The target is a HEPN domain-containing protein from Glaesserella parasuis.

Target sequence: MIKHTELIERAEILSKQSSEIEWRDSIKHSYYYFYHELNQFLSKHKIDLMDKSYGEHQFAIEKLKSIENRSAKTLARYVQILKDKRVISCYKLDANVSQFQARQQLKECQNAIIKLKELDTLLQEK

Starting nanobody sequence, numbered sequentially along the chain: QWQLVESGGGLVQAGGSLRLSCTASGFTVSEALMGWYRQTAGNEREWVALITRLGRPAYADSVKGRFTISRDNAKNTVYLQMNSLKPEDTAVYYCTAEDLRSLDPDNDDYWGQGTPVTVSS

A model of the two together, with the target as the first chain:
Amino acid sequence: MIKHTELIERAEILSKQSSEIEWRDSIKHSYYYFYHELNQFLSKHKIDLMDKSYGEHQFAIEKLKSIENRSAKTLARYVQILKDKRVISCYKLDANVSQFQARQQLKECQNAIIKLKELDTLLQEK
Amino acid sequence: QWQLVESGGGLVQAGGSLRLSCTASGFTVSEALMGWYRQTAGNEREWVALITRLGRPAYADSVKGRFTISRDNAKNTVYLQMNSLKPEDTAVYYCTAEDLRSLDPDNDDYWGQGTPVTVSS
Repeated sequence: MIKHTELIERAEILSKQSSEIEWRDSIKHSYYYFYHELNQFLSKHKIDLMDKSYGEHQFAIEKLKSIENRSAKTLARYVQILKDKRVISCYKLDANVSQFQARQQLKECQNAIIKLKELDTLLQEK
Repeated sequence: QWQLVESGGGLVQAGGSLRLSCTASGFTVSEALMGWYRQTAGNEREWVALITRLGRPAYADSVKGRFTISRDNAKNTVYLQMNSLKPEDTAVYYCTAEDLRSLDPDNDDYWGQGTPVTVSS
């Protein structure tokens, strides 16, 4: 068993290494750290969908899209980009993944968490 | 404005020790990914060590077991304790801070001016 904060710490360390496989792992860990935050938010606000046919990551995005809030829909599009970077890192062996891309993913996932916390505050006020 | 000031570099014989300090202003060192790089003449900067926002250290293989990074939040200072120094450790050492919350790619990495370390045989 691990704490979810270990995911972001591992991602930070991996982003400083010198190999593409470590940079790919940084991208994956950064995304999983955000993904766990997103699921906690969705569970807290009891956001769910009748259609269960999506994979886990896409299902979380579709739940976020379902919120009647412009910021939530904007965040969902942003999260789609982060998920797609994880997919490239996991499965696209012929792609080139740079250290810069790993550092970008770290920062983009932190920004997504900030936006998620802003949305959390907004939903509590209603 | 984020600023970093290094100190503690100098000349030391092989096998000796030095402690580098990096004092930050404009932010709290626990809010950033803090680290050290080094550069020898004619080469690219080489990552040496980092300390995460939660306090977890990590090191390049070349210094593991000899160098220790630490943080003093009360003094807003990061340290690099360098033991068992080798001539290969001769370099200019740079303190770094990365603001992982910033989306501005031109203002998300901060570097000190560097402190030279010379290890003589």

All structures here are computed, and every effect on binding is predicted from them rather than measured.

The first mutant makes two swaps in the binder, Arg101 to Gln and Asp109 to Tyr. Its predicted hold on the target is looser than the starting design's. Both positions lie in CDR3, where Arg101 rests against the target's Ile114 and Asp109 forms a salt bridge with the target's Arg103. The mutant cannot be placed reliably, so its own contacts are unknown. Losing the salt bridge is a plausible cost, though this pair alone cannot say which swap matters. The starting design remains the incumbent, the best so far and the base for the next mutant.

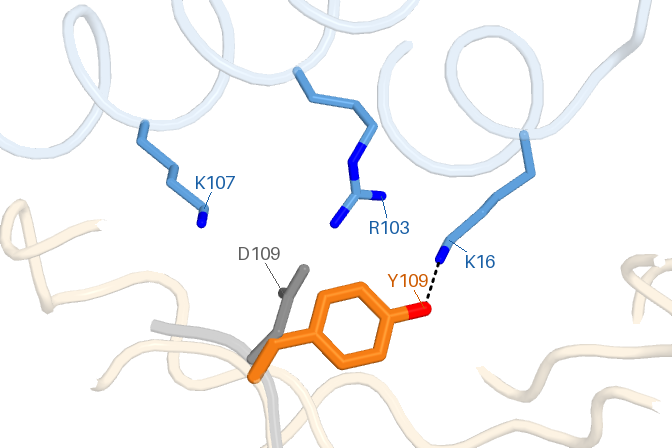
Asp109 to Tyr is shown with the old side chain in gray, the new one in orange, and the target's Lys16, Arg103 and Lys107 in blue. Dashes in these pictures mark polar contacts in a single prediction; the description keeps to bonds found in a majority of the models.

Swapping Arg53 to Val is predicted to make the binder less potent than the incumbent at binding the target. This CDR2 arginine pairs with the target's Glu12, and with valine there the model finds no convincing arrangement. A short hydrocarbon side chain offers a carboxylate neither a charge nor a hydrogen bond, which probably accounts for the loss.

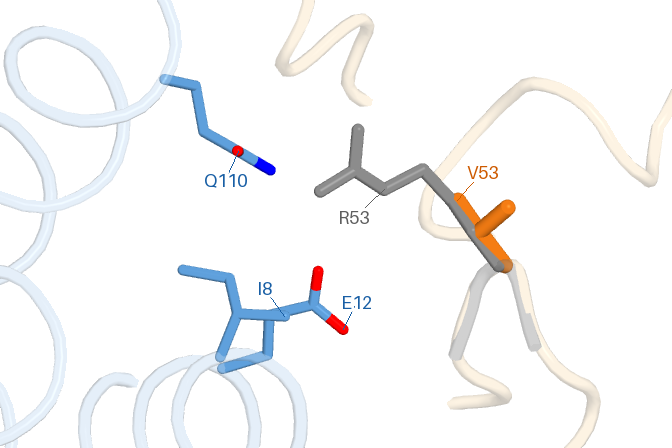
Arg53 to Val is shown beside the target's Ile8, Glu12 and Gln110.

In the mutant carrying Leu50 to Val, Arg53 to Tyr and Ala58 to Trp, the modelled interaction is weakened. In the incumbent's CDR2, Leu50 lies against the target's Ile13 and Lys16, Ala58 also meets Ile13, and Arg53 pairs with Glu12. No dependable complex emerges for the mutant. Valine may fall short, tyrosine lacks the positive charge, and tryptophan may crowd the target's helix, but these effects cannot be separated.

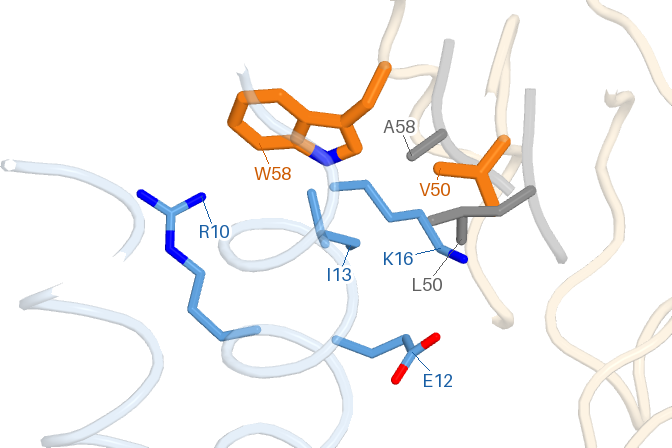
Leu50 to Val and Ala58 to Trp appear with the target's Arg10, Glu12, Ile13 and Lys16.

The binder is next altered by Leu50 to Asp, Leu54 to Phe and Glu98 to Arg, and its predicted grip loosens. Before the swaps, Leu54 in CDR2 touches the target's Thr5 and Glu9, while Glu98 in CDR3 makes salt bridges to the target's Lys16, Arg103 and Lys107. The mutant's position is uncertain, but an arginine facing that basic cluster should be repelled. Aspartate at 50 also puts a charge where leucine supplies nonpolar packing, so there is more than one suspect.

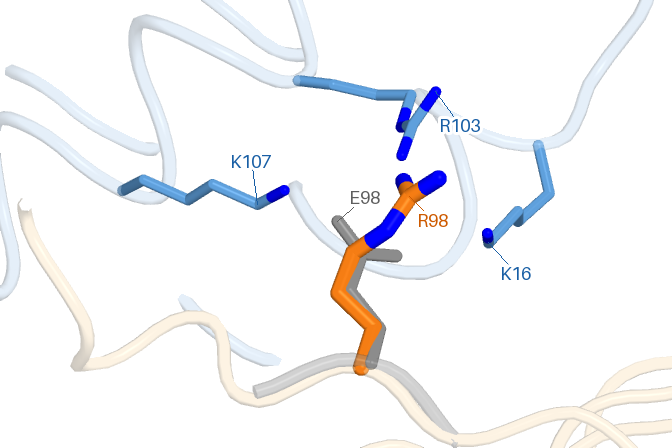
Glu98 to Arg is shown with the mutant superposed on the incumbent's pose, near the target's Lys16, Arg103 and Lys107.

The swap is now Ser102 to Trp, in CDR3, and the computed effect is a looser hold. The serine only grazes the target's Lys107, and the tryptophan mutant has no well-defined binding mode. So large a ring could disturb the loop, but the contacts themselves do not explain the result.

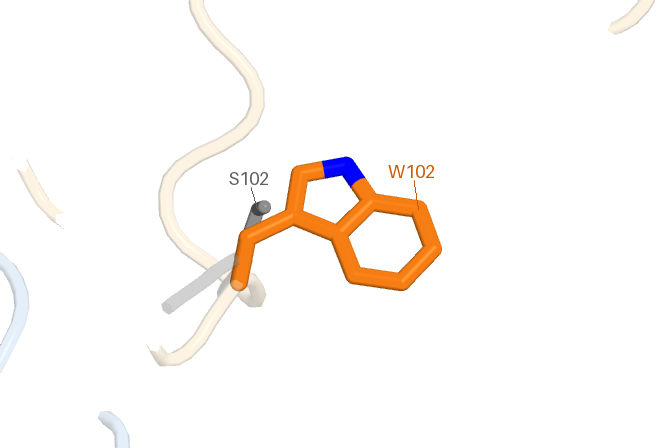
Ser102 to Trp is shown, with no target residue near enough to draw.

Asp109 to Tyr, on its own, is expected to leave a less potent binder than the incumbent. Tyrosine cannot replace the aspartate's salt bridge to the target's Arg103, and again no trustworthy complex results. This swap is thus enough to do harm without any change at binder position 101, suggesting that the negative charge matters here.

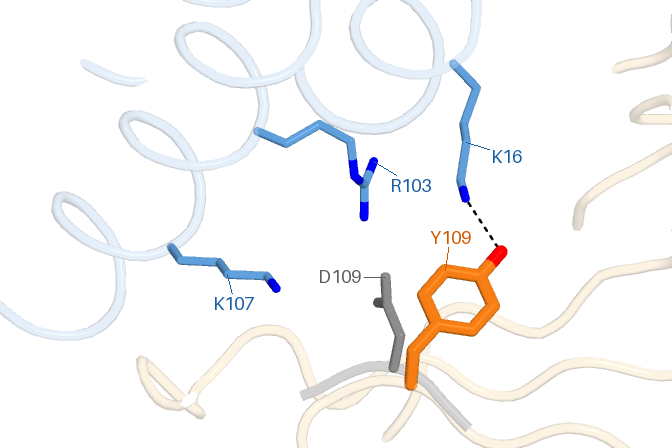
Asp109 to Tyr appears alongside the target's Lys16, Arg103 and Lys107.

In the mutant with Pro57 to Thr, Ala58 to Ser and Glu98 to Asp, the predicted interaction is roughly preserved. In CDR2, position 57 makes no consistent contact either way, and Ser58 meets the target's Ile13 as alanine does. Asp98 keeps the salt bridges to the target's Lys16, Arg103 and Lys107, though it loses glutamate's packing against Lys107, so charge seems to count for more than length. Elsewhere, the binder's Trp47 shifts from Lys16 to Gln17, its Asp109 gains a bridge to Lys16, and its Arg101 leaves Ile114. With no clear gain, the incumbent stays.

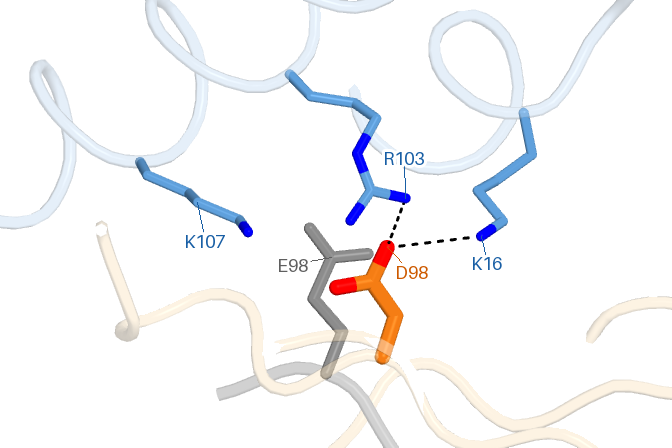
Glu98 to Asp is drawn with the target's Lys16, Arg103 and Lys107.

Altering the binder by Ser102 to Ala loosens its modelled grip. Serine's contact with the target's Lys107 is marginal, and the alanine mutant cannot be docked with any assurance. Since both a small and a large replacement fare worse, bulk alone is an unlikely cause. Perhaps the hydroxyl helps shape CDR3, though the contacts do not show this.

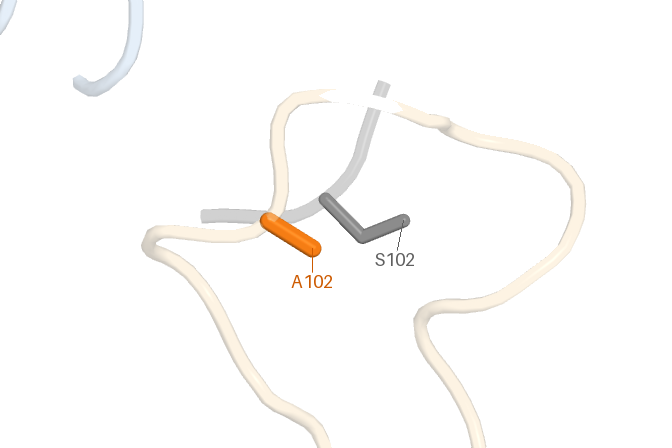
Ser102 to Ala appears without target residues, none being within drawing range.

The next change is Thr52 to Ala together with Arg56 to Lys, both in CDR2. The predicted hold is tighter. Ala52 gives up threonine's hydrogen bond to the target's Glu9 but still sits against it. Lys56 keeps arginine's packing with Glu9, adds a backbone hydrogen bond to it, and reaches the target's Ile13. The binder's Arg53 also gains packing and a backbone hydrogen bond with Glu12.

Further off, the framework's Trp47 moves from the target's Lys16 to Gln17, and the binder's Arg101 and Asp108 lose their packing against Ile114 and Lys107, respectively. The smaller side chains may let CDR2 settle closer to the helix, although neither swap can be credited alone. This mutant becomes the incumbent.

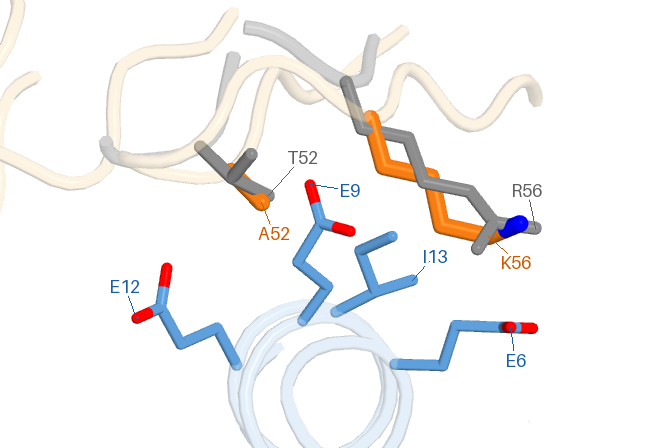
Arg56 to Lys and Thr52 to Ala are shown with the target's Glu6, Glu9, Glu12 and Ile13.

Leu100 to Lys with Ser102 to Gly is predicted to render the binder far less potent. In the incumbent's CDR3, Leu100 nestles against the target's Glu12 and Leu106, and Ser102 now has a backbone hydrogen bond with the target's Lys107. The mutant settles into no clear position. Lysine brings a charge into a partly nonpolar contact near the basic cluster, and glycine may make the loop too flexible; either could be responsible.

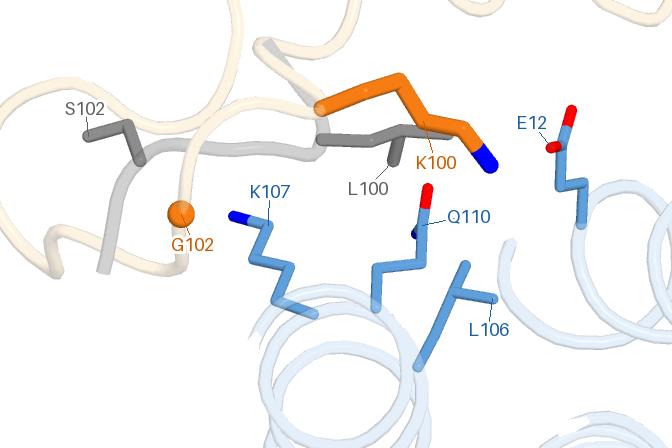
Leu100 to Lys and Ser102 to Gly are overlaid on the incumbent's pose, with the target's Glu12, Leu106, Lys107 and Gln110.

In the mutant combining Asp99 to Ile, Leu100 to Ile and Asp109 to Phe, the computed interaction is greatly weakened. The incumbent's Asp99 only brushes the target's Lys107, but its Asp109 bridges to Lys16 and Arg103. The new contacts cannot be read reliably. Stripping acids from CDR3 probably spoils its match to this basic surface, in keeping with the tyrosine result at 109, and a beta-branched residue at 100 may fit less well against the target's Glu12 and Leu106.

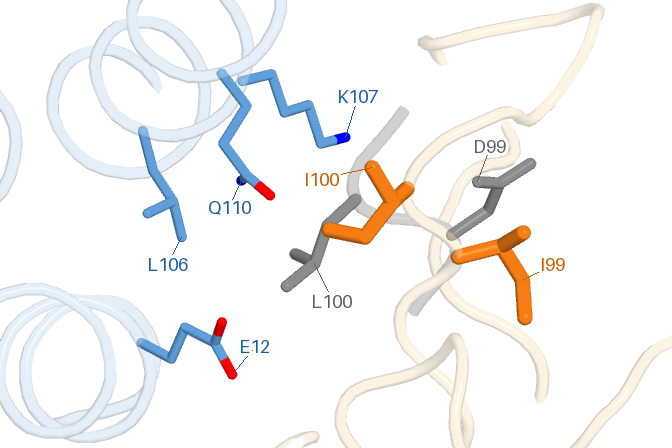
Leu100 to Ile and Asp99 to Ile are superposed on the incumbent's pose, beside the target's Glu12, Leu106, Lys107 and Gln110.

The binder is then altered by Arg53 to Thr, Asn107 to Asp and Asp108 to Ser, and its predicted grip tightens. Thr53 loses the salt bridge to the target's Glu12 and a hydrogen bond to Gln110, but keeps the packing and backbone bond with Glu12 and adds a hydrogen bond to it. In CDR3, Ser108 trades aspartate's salt bridges to the target's Arg103 and Lys107 for a hydrogen bond to Lys107. The binder's own residue 107 has no lasting contact before or after.

Nearby, the binder's Asp99 gains a backbone hydrogen bond with Lys107, and its Pro105 gains packing and a backbone bond with Arg103, while Glu98 loses its packing against Arg103 and Leu100 its contact with Leu106. CDR3 may be reseating in a way that outweighs the lost charge pairs. All three swaps pass into the new incumbent.

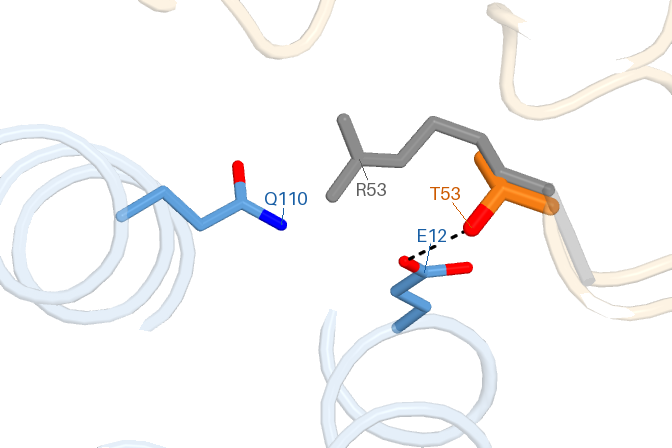
Arg53 to Thr is drawn beside the target's Glu12 and Gln110.

The change is Gly55 to Asp, in CDR2, and the modelled hold is much looser. Gly55 makes a backbone hydrogen bond with the target's Glu9, whereas the mutant yields no credible complex. There may be little room for a side chain at such a close approach, and an acidic one would probably also repel Glu9.

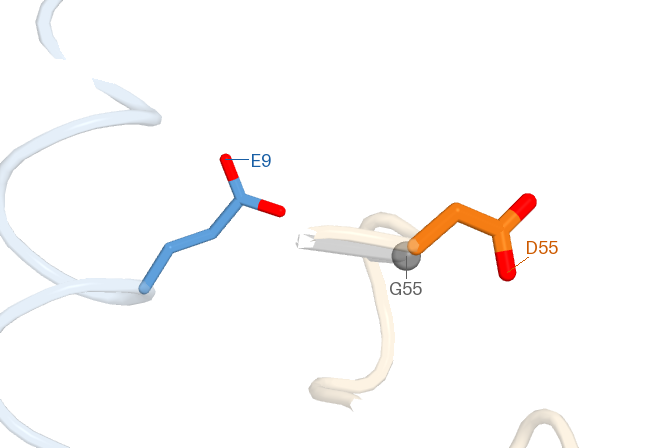
Gly55 to Asp is laid over the incumbent's pose, next to the target's Glu9.

Thr53 to Arg is expected to make the binder more potent than the incumbent. Arginine keeps the packing and backbone hydrogen bond with the target's Glu12, and restores the salt bridge to it and the hydrogen bond to Gln110. The binder's Leu100 also regains the target's Leu106. Arginine's charge and reach seem to suit this spot, which implies that the earlier gain comes from the swaps at binder positions 107 and 108, singly or together, despite the threonine. This mutant takes over as incumbent.

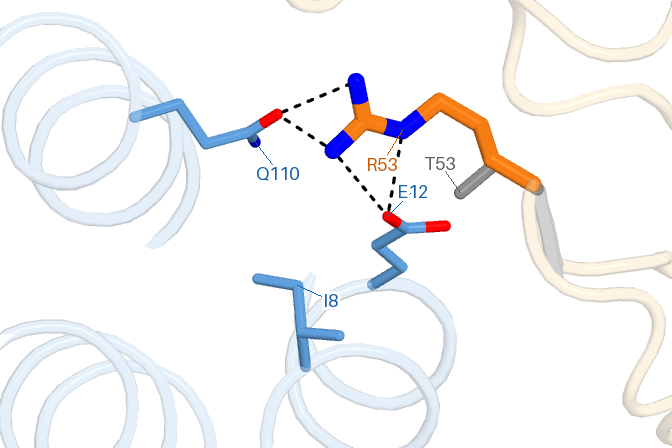
Thr53 to Arg appears with the target's Ile8, Glu12 and Gln110.

In the mutant with Pro57 to Gly and Ser108 to Arg, the predicted interaction is sharply weakened. Pro57 lightly touches the target's Ile13 and Ser108 hydrogen-bonds to its Lys107, but neither replacement holds a contact. The binder's Gly55 also loses its backbone bond with Glu9, and its Pro105 loses both packing and backbone bond with Arg103. Glycine may slacken CDR2 and arginine may push CDR3 off the basic cluster, though their shares are unknown.

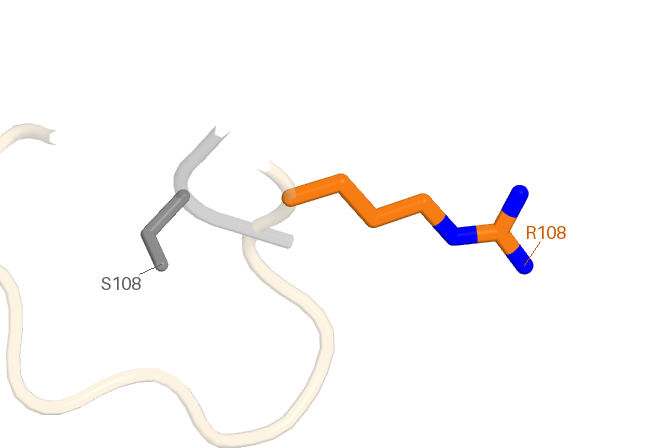
Ser108 to Arg is shown with the incumbent superposed on the mutant's pose and no target residue close enough to draw.

Altering the binder by Ala52 to Pro, Gly55 to Ala and Pro105 to Ser loosens its computed grip considerably. Ala52 and Gly55 both meet the target's Glu9, while Pro105 lies across the target's Phe100, Arg103, Gln104 and Lys107. The mutant's placement is unresolved. Proline at 52 could distort CDR2, a methyl at 55 could crowd Glu9, and serine at 105 lacks the ring that presumably supplies the packing. The incumbent stands.

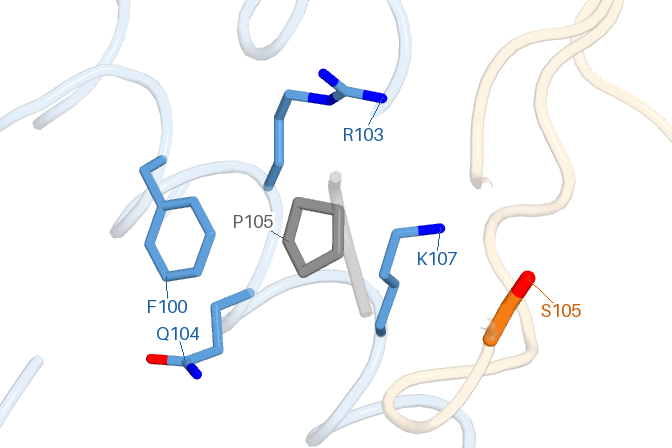
Pro105 to Ser is overlaid on the incumbent's pose, with the target's Phe100, Arg103, Gln104 and Lys107.

The best design overall is the Thr53 to Arg mutant, which differs from the start by Thr52 to Ala, Arg56 to Lys, Asn107 to Asp and Asp108 to Ser. It is predicted to bind far better than the start, with moderate confidence in the modelled interface.

Final sequence: QWQLVESGGGLVQAGGSLRLSCTASGFTVSEALMGWYRQTAGNEREWVALIARLGKPAYADSVKGRFTISRDNAKNTVYLQMNSLKPEDTAVYYCTAEDLRSLDPDDSDYWGQGTPVTVSS

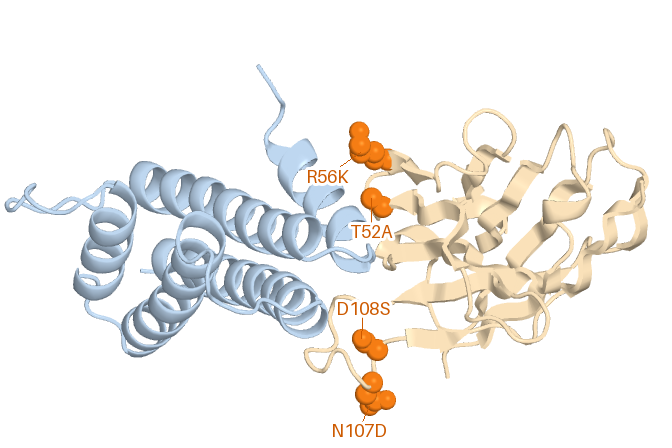
The whole final complex is shown with the target in pale blue, the binder in pale orange, and side chains that differ from the start as orange spheres.

The predictions favor a binder that matches two differently charged helical patches. Against the target's acidic Glu9 and Glu12, they favor a close-fitting CDR2, with arginine at 53, glycine at 55, and alanine at 52 paired with lysine at 56. The binder's Leu33, Trp47, Leu50, Leu54 and Ala58 supply packing along the target from Thr5 to Gln17.

Against the target's basic Lys16, Arg103 and Lys107, they favor acids at binder positions 98 and 109, with either glutamate or aspartate apparently serving at 98. The rest of CDR3 packs through Leu100, Leu103 and Pro105, does best with serine kept at 102, and benefits from Asp107 and Ser108 taken together.

Single swaps argue against trading the binder's Arg53 for a short neutral residue, replacing Ser102, or placing an acid at 55 or tyrosine at 109. Less certainly, since the evidence comes from combined swaps, the predictions also disfavor positive charge at 98, 100 or 108, an acid at 50, bulk at 58, and the loss of Pro105.